The target was a carbon-phosphorus lyase complex accessory protein from Gammaproteobacteria.

Target sequence: MSKLTLTFLGTGGAQQVPAFGCHCIVCQRARKQPQYRRKPCSAMLEYNGSRTLIDAGLHDLAEQFTPEQINQFLLTHYHMDHVQGLFPLRWGVGDSIPVYGPPDEMGCDDLFKHPGILDFNHTLTAFETIQLQGLSITPLPLNHSKLTFGYLFTTPPSSNRLSDGYRRLARSYREFFVPAAA

Starting minibinder sequence: EDEDEDEDEPGNVVFVNGKARVRREGSITTIEVEADDDEEIGSRLHFNMTRREARREARRFLRKLARR

Backbone model:
Amino acid sequence: MSKLTLTFLGTGGAQQVPAFGCHCIVCQRARKQPQYRRKPCSAMLEYNGSRTLIDAGLHDLAEQFTPEQINQFLLTHYHMDHVQGLFPLRWGVGDSIPVYGPPDEMGCDDLFKHPGILDFNHTLTAFETIQLQGLSITPLPLNHSKLTFGYLFTTPPSSNRLSDGYRRLARSYREFFVPAAA
Amino acid sequence: EDEDEDEDEPGNVVFVNGKARVRREGSITTIEVEADDDEEIGSRLHFNMTRREARREARRFLRKLARR
Repeated sequence: MSKLTLTFLGTGGAQQVPAFGCHCIVCQRARKQPQYRRKPCSAMLEYNGSRTLIDAGLHDLAEQFTPEQINQFLLTHYHMDHVQGLFPLRWGVGDSIPVYGPPDEMGCDDLFKHPGILDFNHTLTAFETIQLQGLSITPLPLNHSKLTFGYLFTTPPSSNRLSDGYRRLARSYREFFVPAAA
Repeated sequence: EDEDEDEDEPGNVVFVNGKARVRREGSITTIEVEADDDEEIGSRLHFNMTRREARREARRFLRKLARR
């Protein structure tokens, strides 16, 4: 049985919720009740013993993970609020951690010049599928911002019957929406 | 469509082909997808997109994939 787990560790924008200095009703509630907080974008994908961090906006990834607990990063794009959590991690101690992402020439600040234990030589090409421990990952170019990827994650079929699954994805998939901010 | 108002709210969209369970602990949301025995296609993750944009991109991608 294939099991794919996606955990949203942070779903907010660069300003977060609560926003610095904001006293609106939403931010006041978030200060009192942690379930209403929206930290910068980071998600965790787990499949077949592999842990992939999708974006690294959280400031405290080093407190939540050891280097051995992160098999790779998968970036949607290189805006600061999606990669800022990488800056302290690059100075870590351990084996190199691959960072997959769009073919952004600049990256963010000096990440490419001083990558530390992070390996950014894993750029992806739109629509070209890679395999990570049995999980197929297909980058999808998005029109939302420049040089941004969404990702299709496909598990192998578990039976001996072939599937016409992308037609079924178009007809029978369920949509889950996690709002970014108020 | 009755949900057009929500389609322009920015967020993170996951499309799932399979049985899904949702758990919440504090501010953390976990989506667990279990494949049916022969049908799991996978999930698509779109950060910082509206639902309208995500659905448009999903359809564009599926059309391109079908042509290959």

All structures and binding outcomes described here were computed rather than measured.

## Trial 1: L45→K and K64→E

Binder L45, on strand 4, lay against target L6 and F153; K64, on the binder's helix, had no steady partner. In this variant, predicted binding was far weaker than in the starting design, which remained the template (the best design so far). No reliable pose emerged, plausibly because lysine brought charge into a hydrophobic patch.

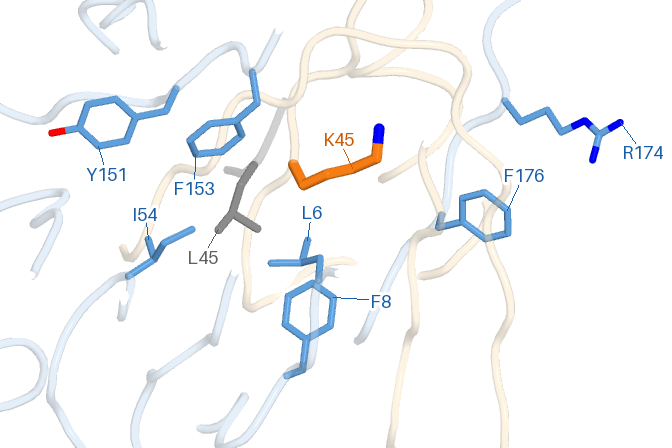
L45→K overlaid on the template's pose near target L6 and F153, with the old side chain gray, the new orange and target residues blue. In every panel, a dashed line is a polar contact in that particular model; the discussion ignores those that don't recur across predictions.

## Trial 2: L62→M and R68→L

Helix residue L62 touched target position 170, while the binder's terminal R68 had no lasting contact. Calculations indicated that the pair was roughly neutral toward complex formation, so the template stayed. M62 met target Y173 and L68 remained free, suggesting that one nonpolar contact had replaced another.

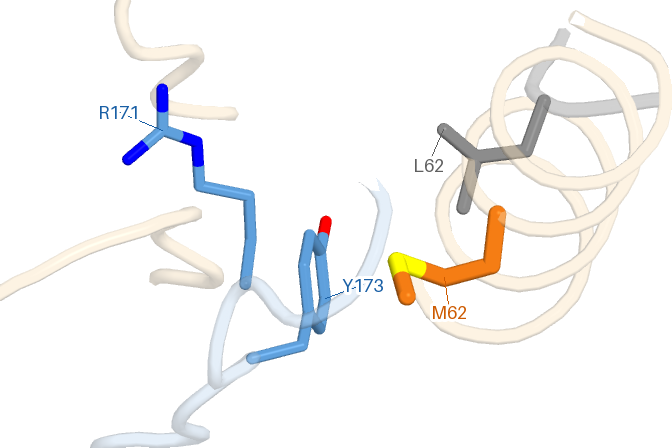
L62→M near target R171 and Y173, with the old binder overlaid on the new pose.

## Trial 3: G11→I and F15→Y

On strand 1, G11 grazed target F177 through A180, and F15 rested on target Y173 and E175. The mutations were expected to leave affinity about intact and were not kept. I11 reached target F177, while Y15 retained the old partners, as suits a similar ring.

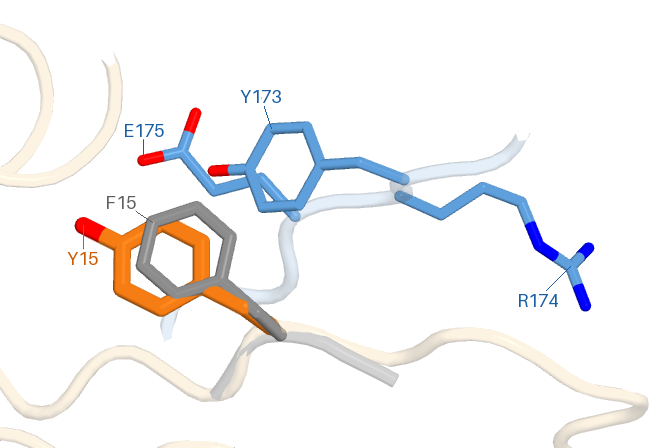
F15→Y beside target Y173 and E175.

## Trial 4: V14→E and T30→N

V14, on strand 1, contacted target L6 and F8 and paired backbones with target F176; T30, on strand 3, hydrogen-bonded to target T7. With both mutations introduced, predicted affinity fell sharply. The binder could not be placed reliably, and burying glutamate among hydrophobic residues was the likelier cause.

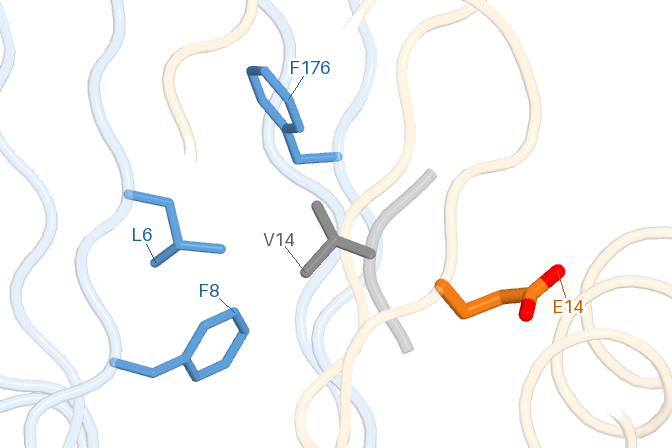
V14→E among target L6, F8 and F176.

## Trial 5: V16→I and F47→R

V16, on strand 1, paired backbones with target R174 and touched target F176; F47, on strand 4, contacted target F8, A43, I54 and T76. The pair produced far weaker modelled binding. No trustworthy pose remained; arginine's charge may have suited that largely nonpolar site poorly.

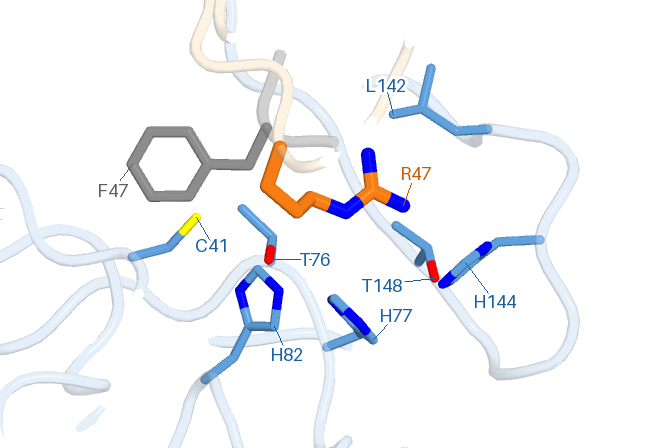
F47→R near target C41, T76 and H82.

## Trial 6: I31→K and K64→R

I31, on strand 3, paired backbones with target L6 and leaned on target F176; binder K64 lacked a steady partner. In this variant, the predicted association was far weaker than in the template. Its placement was uncertain, perhaps because lysine was again replacing a sheltered hydrophobic side chain.

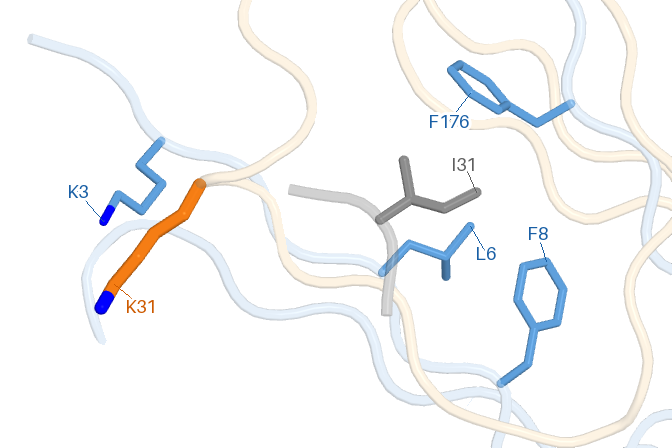
I31→K overlaid on the template's pose near target L6, F8 and F176.

## Trial 7: N12→R and R51→I

N12, on strand 1, touched target F8 and hydrogen-bonded to target V178; helix residue R51 formed a salt bridge with target E175 and touched target F177. Calculations indicated that the pair disfavored complex formation. Without a dependable pose, contacts could not show which mutation mattered.

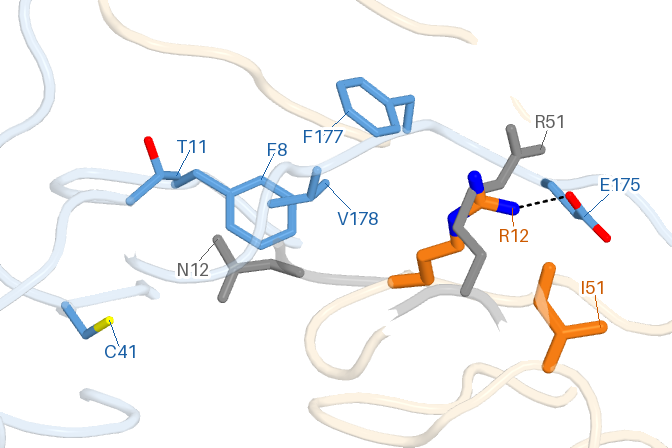
N12→R and R51→I near target F8, E175, F177 and V178.

## Trial 8: F47→Q and F61→N

Binder F47 sat against target F8, A43, I54 and T76, whereas helix residue F61 had no stable contact. The mutations were expected to raise affinity, and this variant became the template. The pose shifted: Q47 touched target C41 and hydrogen-bonded to target H82, while N61 met target F127 and L140 and bonded to the target's P141 backbone. Neutral amides can hydrogen-bond without burying charge, which may explain the contrast with F47→R, though neither mutation was tested alone.

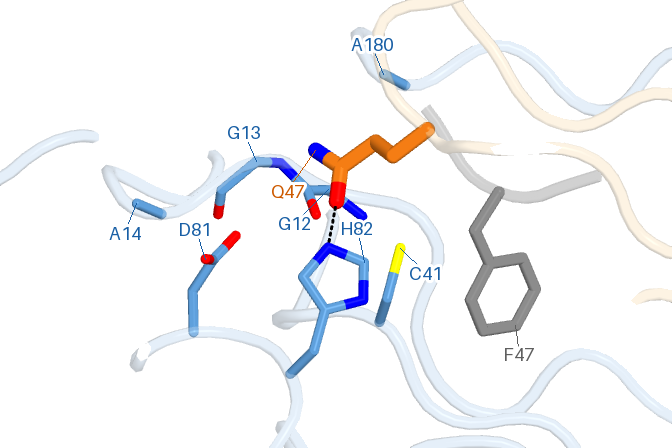
F47→Q near target C41 and H82.

## Trial 9: N17→Q and S43→L

N17, on strand 1, only brushed target S172, and S43, on strand 4, skimmed target Y151 through F153. With both introduced, predicted affinity rose greatly, and both were carried forward. Q17 reached target R171 and Y173; L43 nestled against target L4, L6 and F153, pairing backbones with the last. Leucine probably filled hydrophobic space that serine had left open, although Q17 may also have contributed.

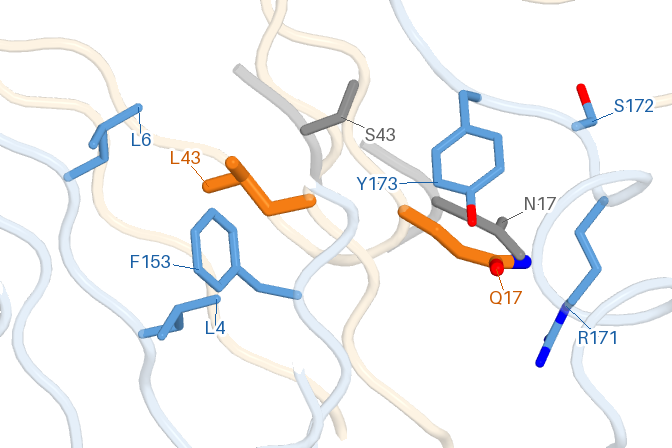
S43→L and N17→Q near target L4, L6, F153 and Y173, with the old binder overlaid on the new pose.

## Trial 10: D37→Y and M49→A

Loop residue D37 hydrogen-bonded to the target's M1 backbone; M49, on strand 4, grazed target L142 and F177. The pair produced essentially unaltered predicted binding and was not kept. Y37 paired backbones with target S158 and A49 stayed marginal, suggesting little net change at the interface's edge.

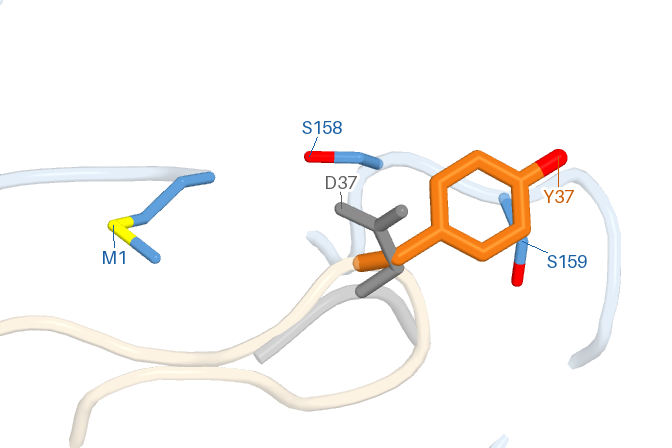
D37→Y near target M1 and S158.

## Trial 11: G42→E and R44→I

On strand 4, G42 lightly touched target F153, T154 and Y173, and R44 lay against target L140 and L169. In this variant, predicted binding was stronger, making it the template. E42 formed salt bridges with target R168 and R171 and a hydrogen bond with target Y173, while I44 rested on target L152. Charge pairing, nonpolar contact or both could explain the gain.

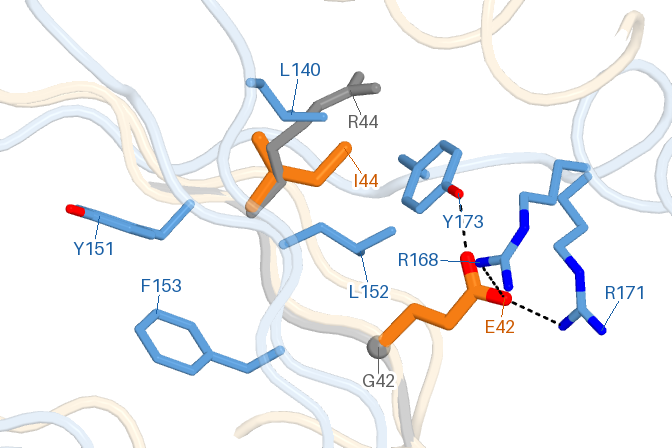
G42→E and R44→I near target L152, R168, R171 and Y173.

## Trial 12: E42→M and N61→L

Binder E42 engaged target R168, R171 and Y173; binder N61 touched target F127 and L140 and bonded to the target's P141 backbone. Calculations indicated that the pair disfavored complex formation. M42 paired backbones with target F153 and L61 kept its neighbors, but the side-chain salt bridges and hydrogen bonds vanished, probably explaining the decline.

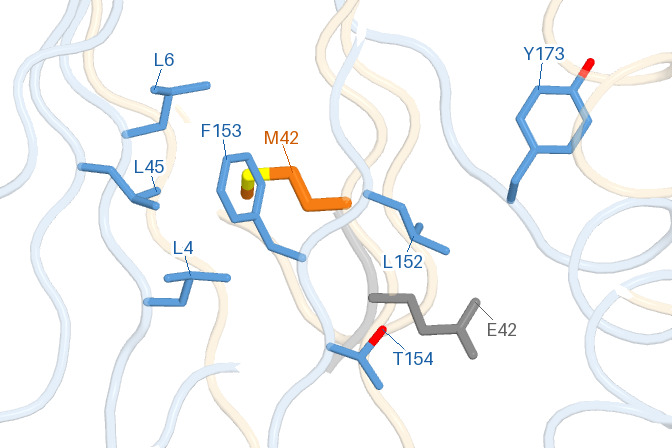
E42→M near target L152, F153 and Y173.

## Trial 13: E34→S and R51→E

E34, on strand 3, touched target M1 and K3, and binder R51 now rested on target E175 and F177. The mutations were expected to leave affinity about intact, and the template stayed. S34 retained target M1, and E51 retained target F177 despite approaching the like-charged target E175. The contacts did not explain why that repulsion was tolerated.

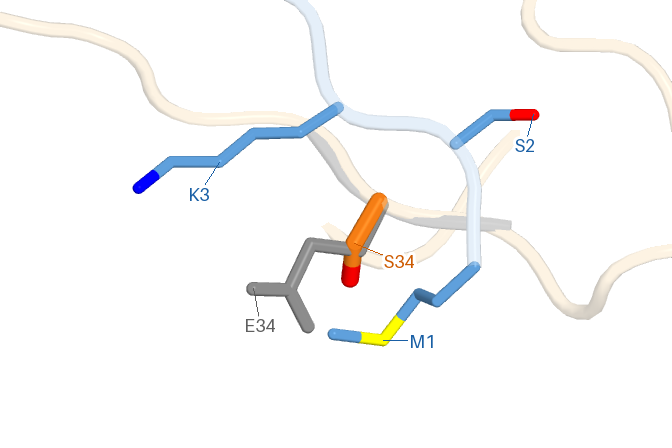
E34→S beside target M1, S2 and K3.

## Trial 14: I41→M and N61→L

Loop residue I41 contacted target S2, K3 and L4 and paired backbones with target T155; binder N61 bonded to the target's P141 backbone. With both introduced, predicted affinity fell. M41 preserved the old contacts, while L61 again lost the hydrogen bond. Its recurrence made N61→L the likelier cause, without proving it.

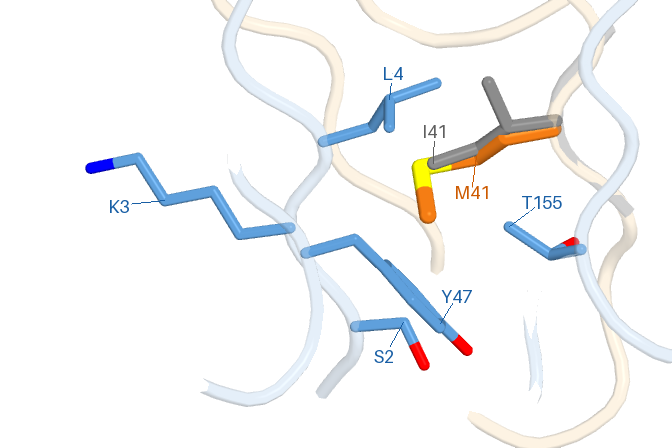
I41→M near target S2, K3, L4 and T155.

## Trial 15: Q17→E and T30→N

Binder Q17 lay against target R171 and Y173, while binder T30 now only skimmed target T5 through T7. The pair produced little change in modelled binding and was not adopted. E17 kept only target Y173, and N30 hydrogen-bonded to target T7, possibly an even trade. Tolerance of T30→N here pointed further toward V14→E in trial 4.

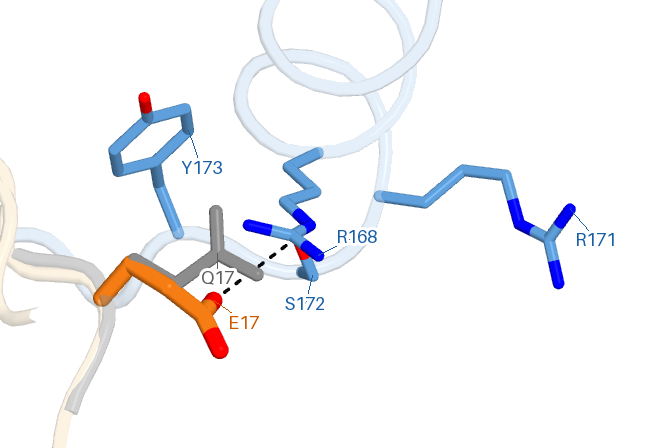
Q17→E near target R171 and Y173.

## Trial 16: L43→V and I44→K

On strand 4, L43 contacted target L4, L6 and F153, and I44 touched target L152. In this variant, predicted binding was weaker than in the template. V43 no longer reached target L6, while K44 lay along target L140, L152 and Y173. Valine may have been too short, or lysine too polar for those neighbors.

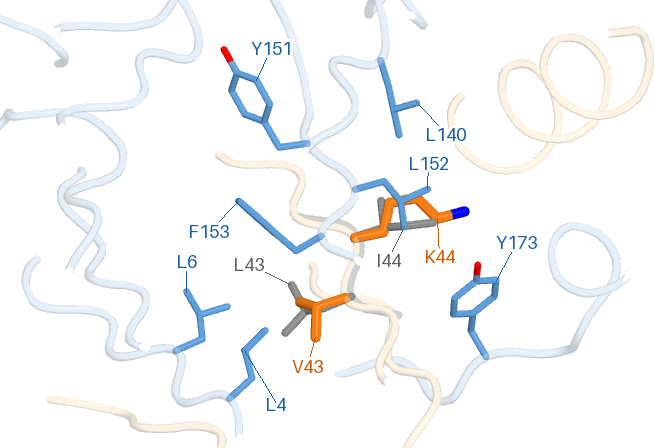
L43→V and I44→K near target L4, L6, L152 and F153.

## Trial 17: L43→Y and L45→W

Binder L43 sat against target L4, L6 and F153, and binder L45 against target L6, F8 and I54. Calculations indicated that the pair strongly disfavored complex formation. Y43 kept its partners and W45 exchanged target L6 for target T76, with backbone pairing preserved. The rings may have crowded the site, though contacts alone did not explain so large a loss.

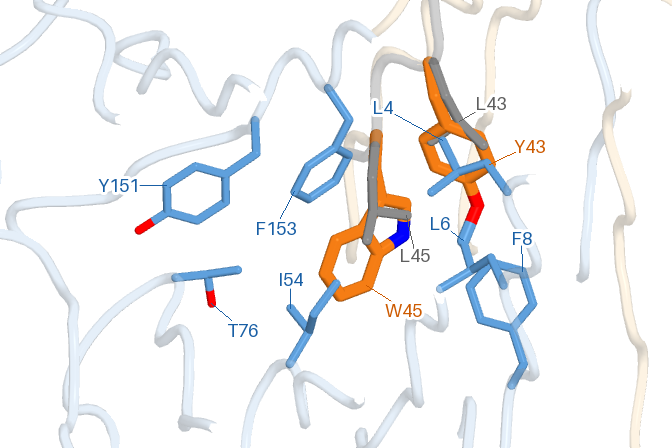
L43→Y and L45→W near target L6, F8, I54 and F153.

## The final design

The best design came from trial 11 and carried N17→Q, G42→E, S43→L, R44→I, F47→Q and F61→N. Its predicted binding was far stronger than the starting design's, with a confidently modelled interface.

Final sequence: EDEDEDEDEPGNVVFVQGKARVRREGSITTIEVEADDDEEIELILHQNMTRREARREARRNLRKLARR

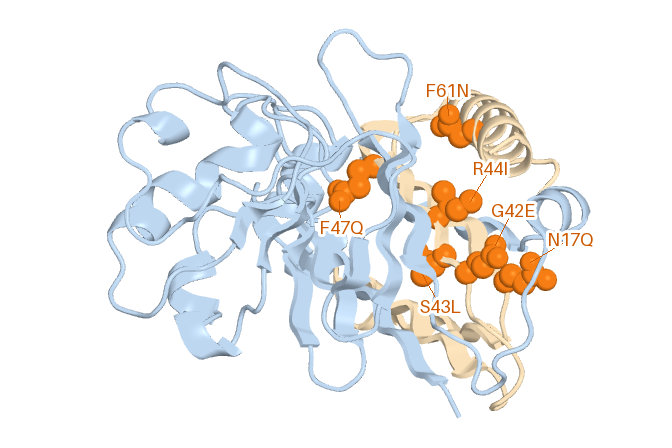
The final complex, with the target pale blue, the binder pale orange and mutated side chains as orange spheres.

## What the predictions favored

The predictions favored a binder whose strands paired backbones with the target: strand 1 with target R174 to V178, strand 3 with target S2 to F8, and strand 4 with target Y151 to F153. Aliphatic binder residues V14, I31, L43 and L45 covered the hydrophobic surface around target L4, L6, F8, F153 and F176. Variants with charge at binder positions 14, 31 or 45, or large rings at 43 and 45, fared far worse, and leucine was the best side chain tried at 43.

Around this core, the favored binder had an acid at 42 facing target R168 and R171, a nonpolar residue at 44, and neutral amides at 47 and 61 for hydrogen bonding. Arginine at 47, lysine at 44 and leucine at 61 appeared best avoided, whereas binder positions 34, 37 and 49 tolerated the changes tried. Because mutations always came in pairs, each single-position preference remained an inference.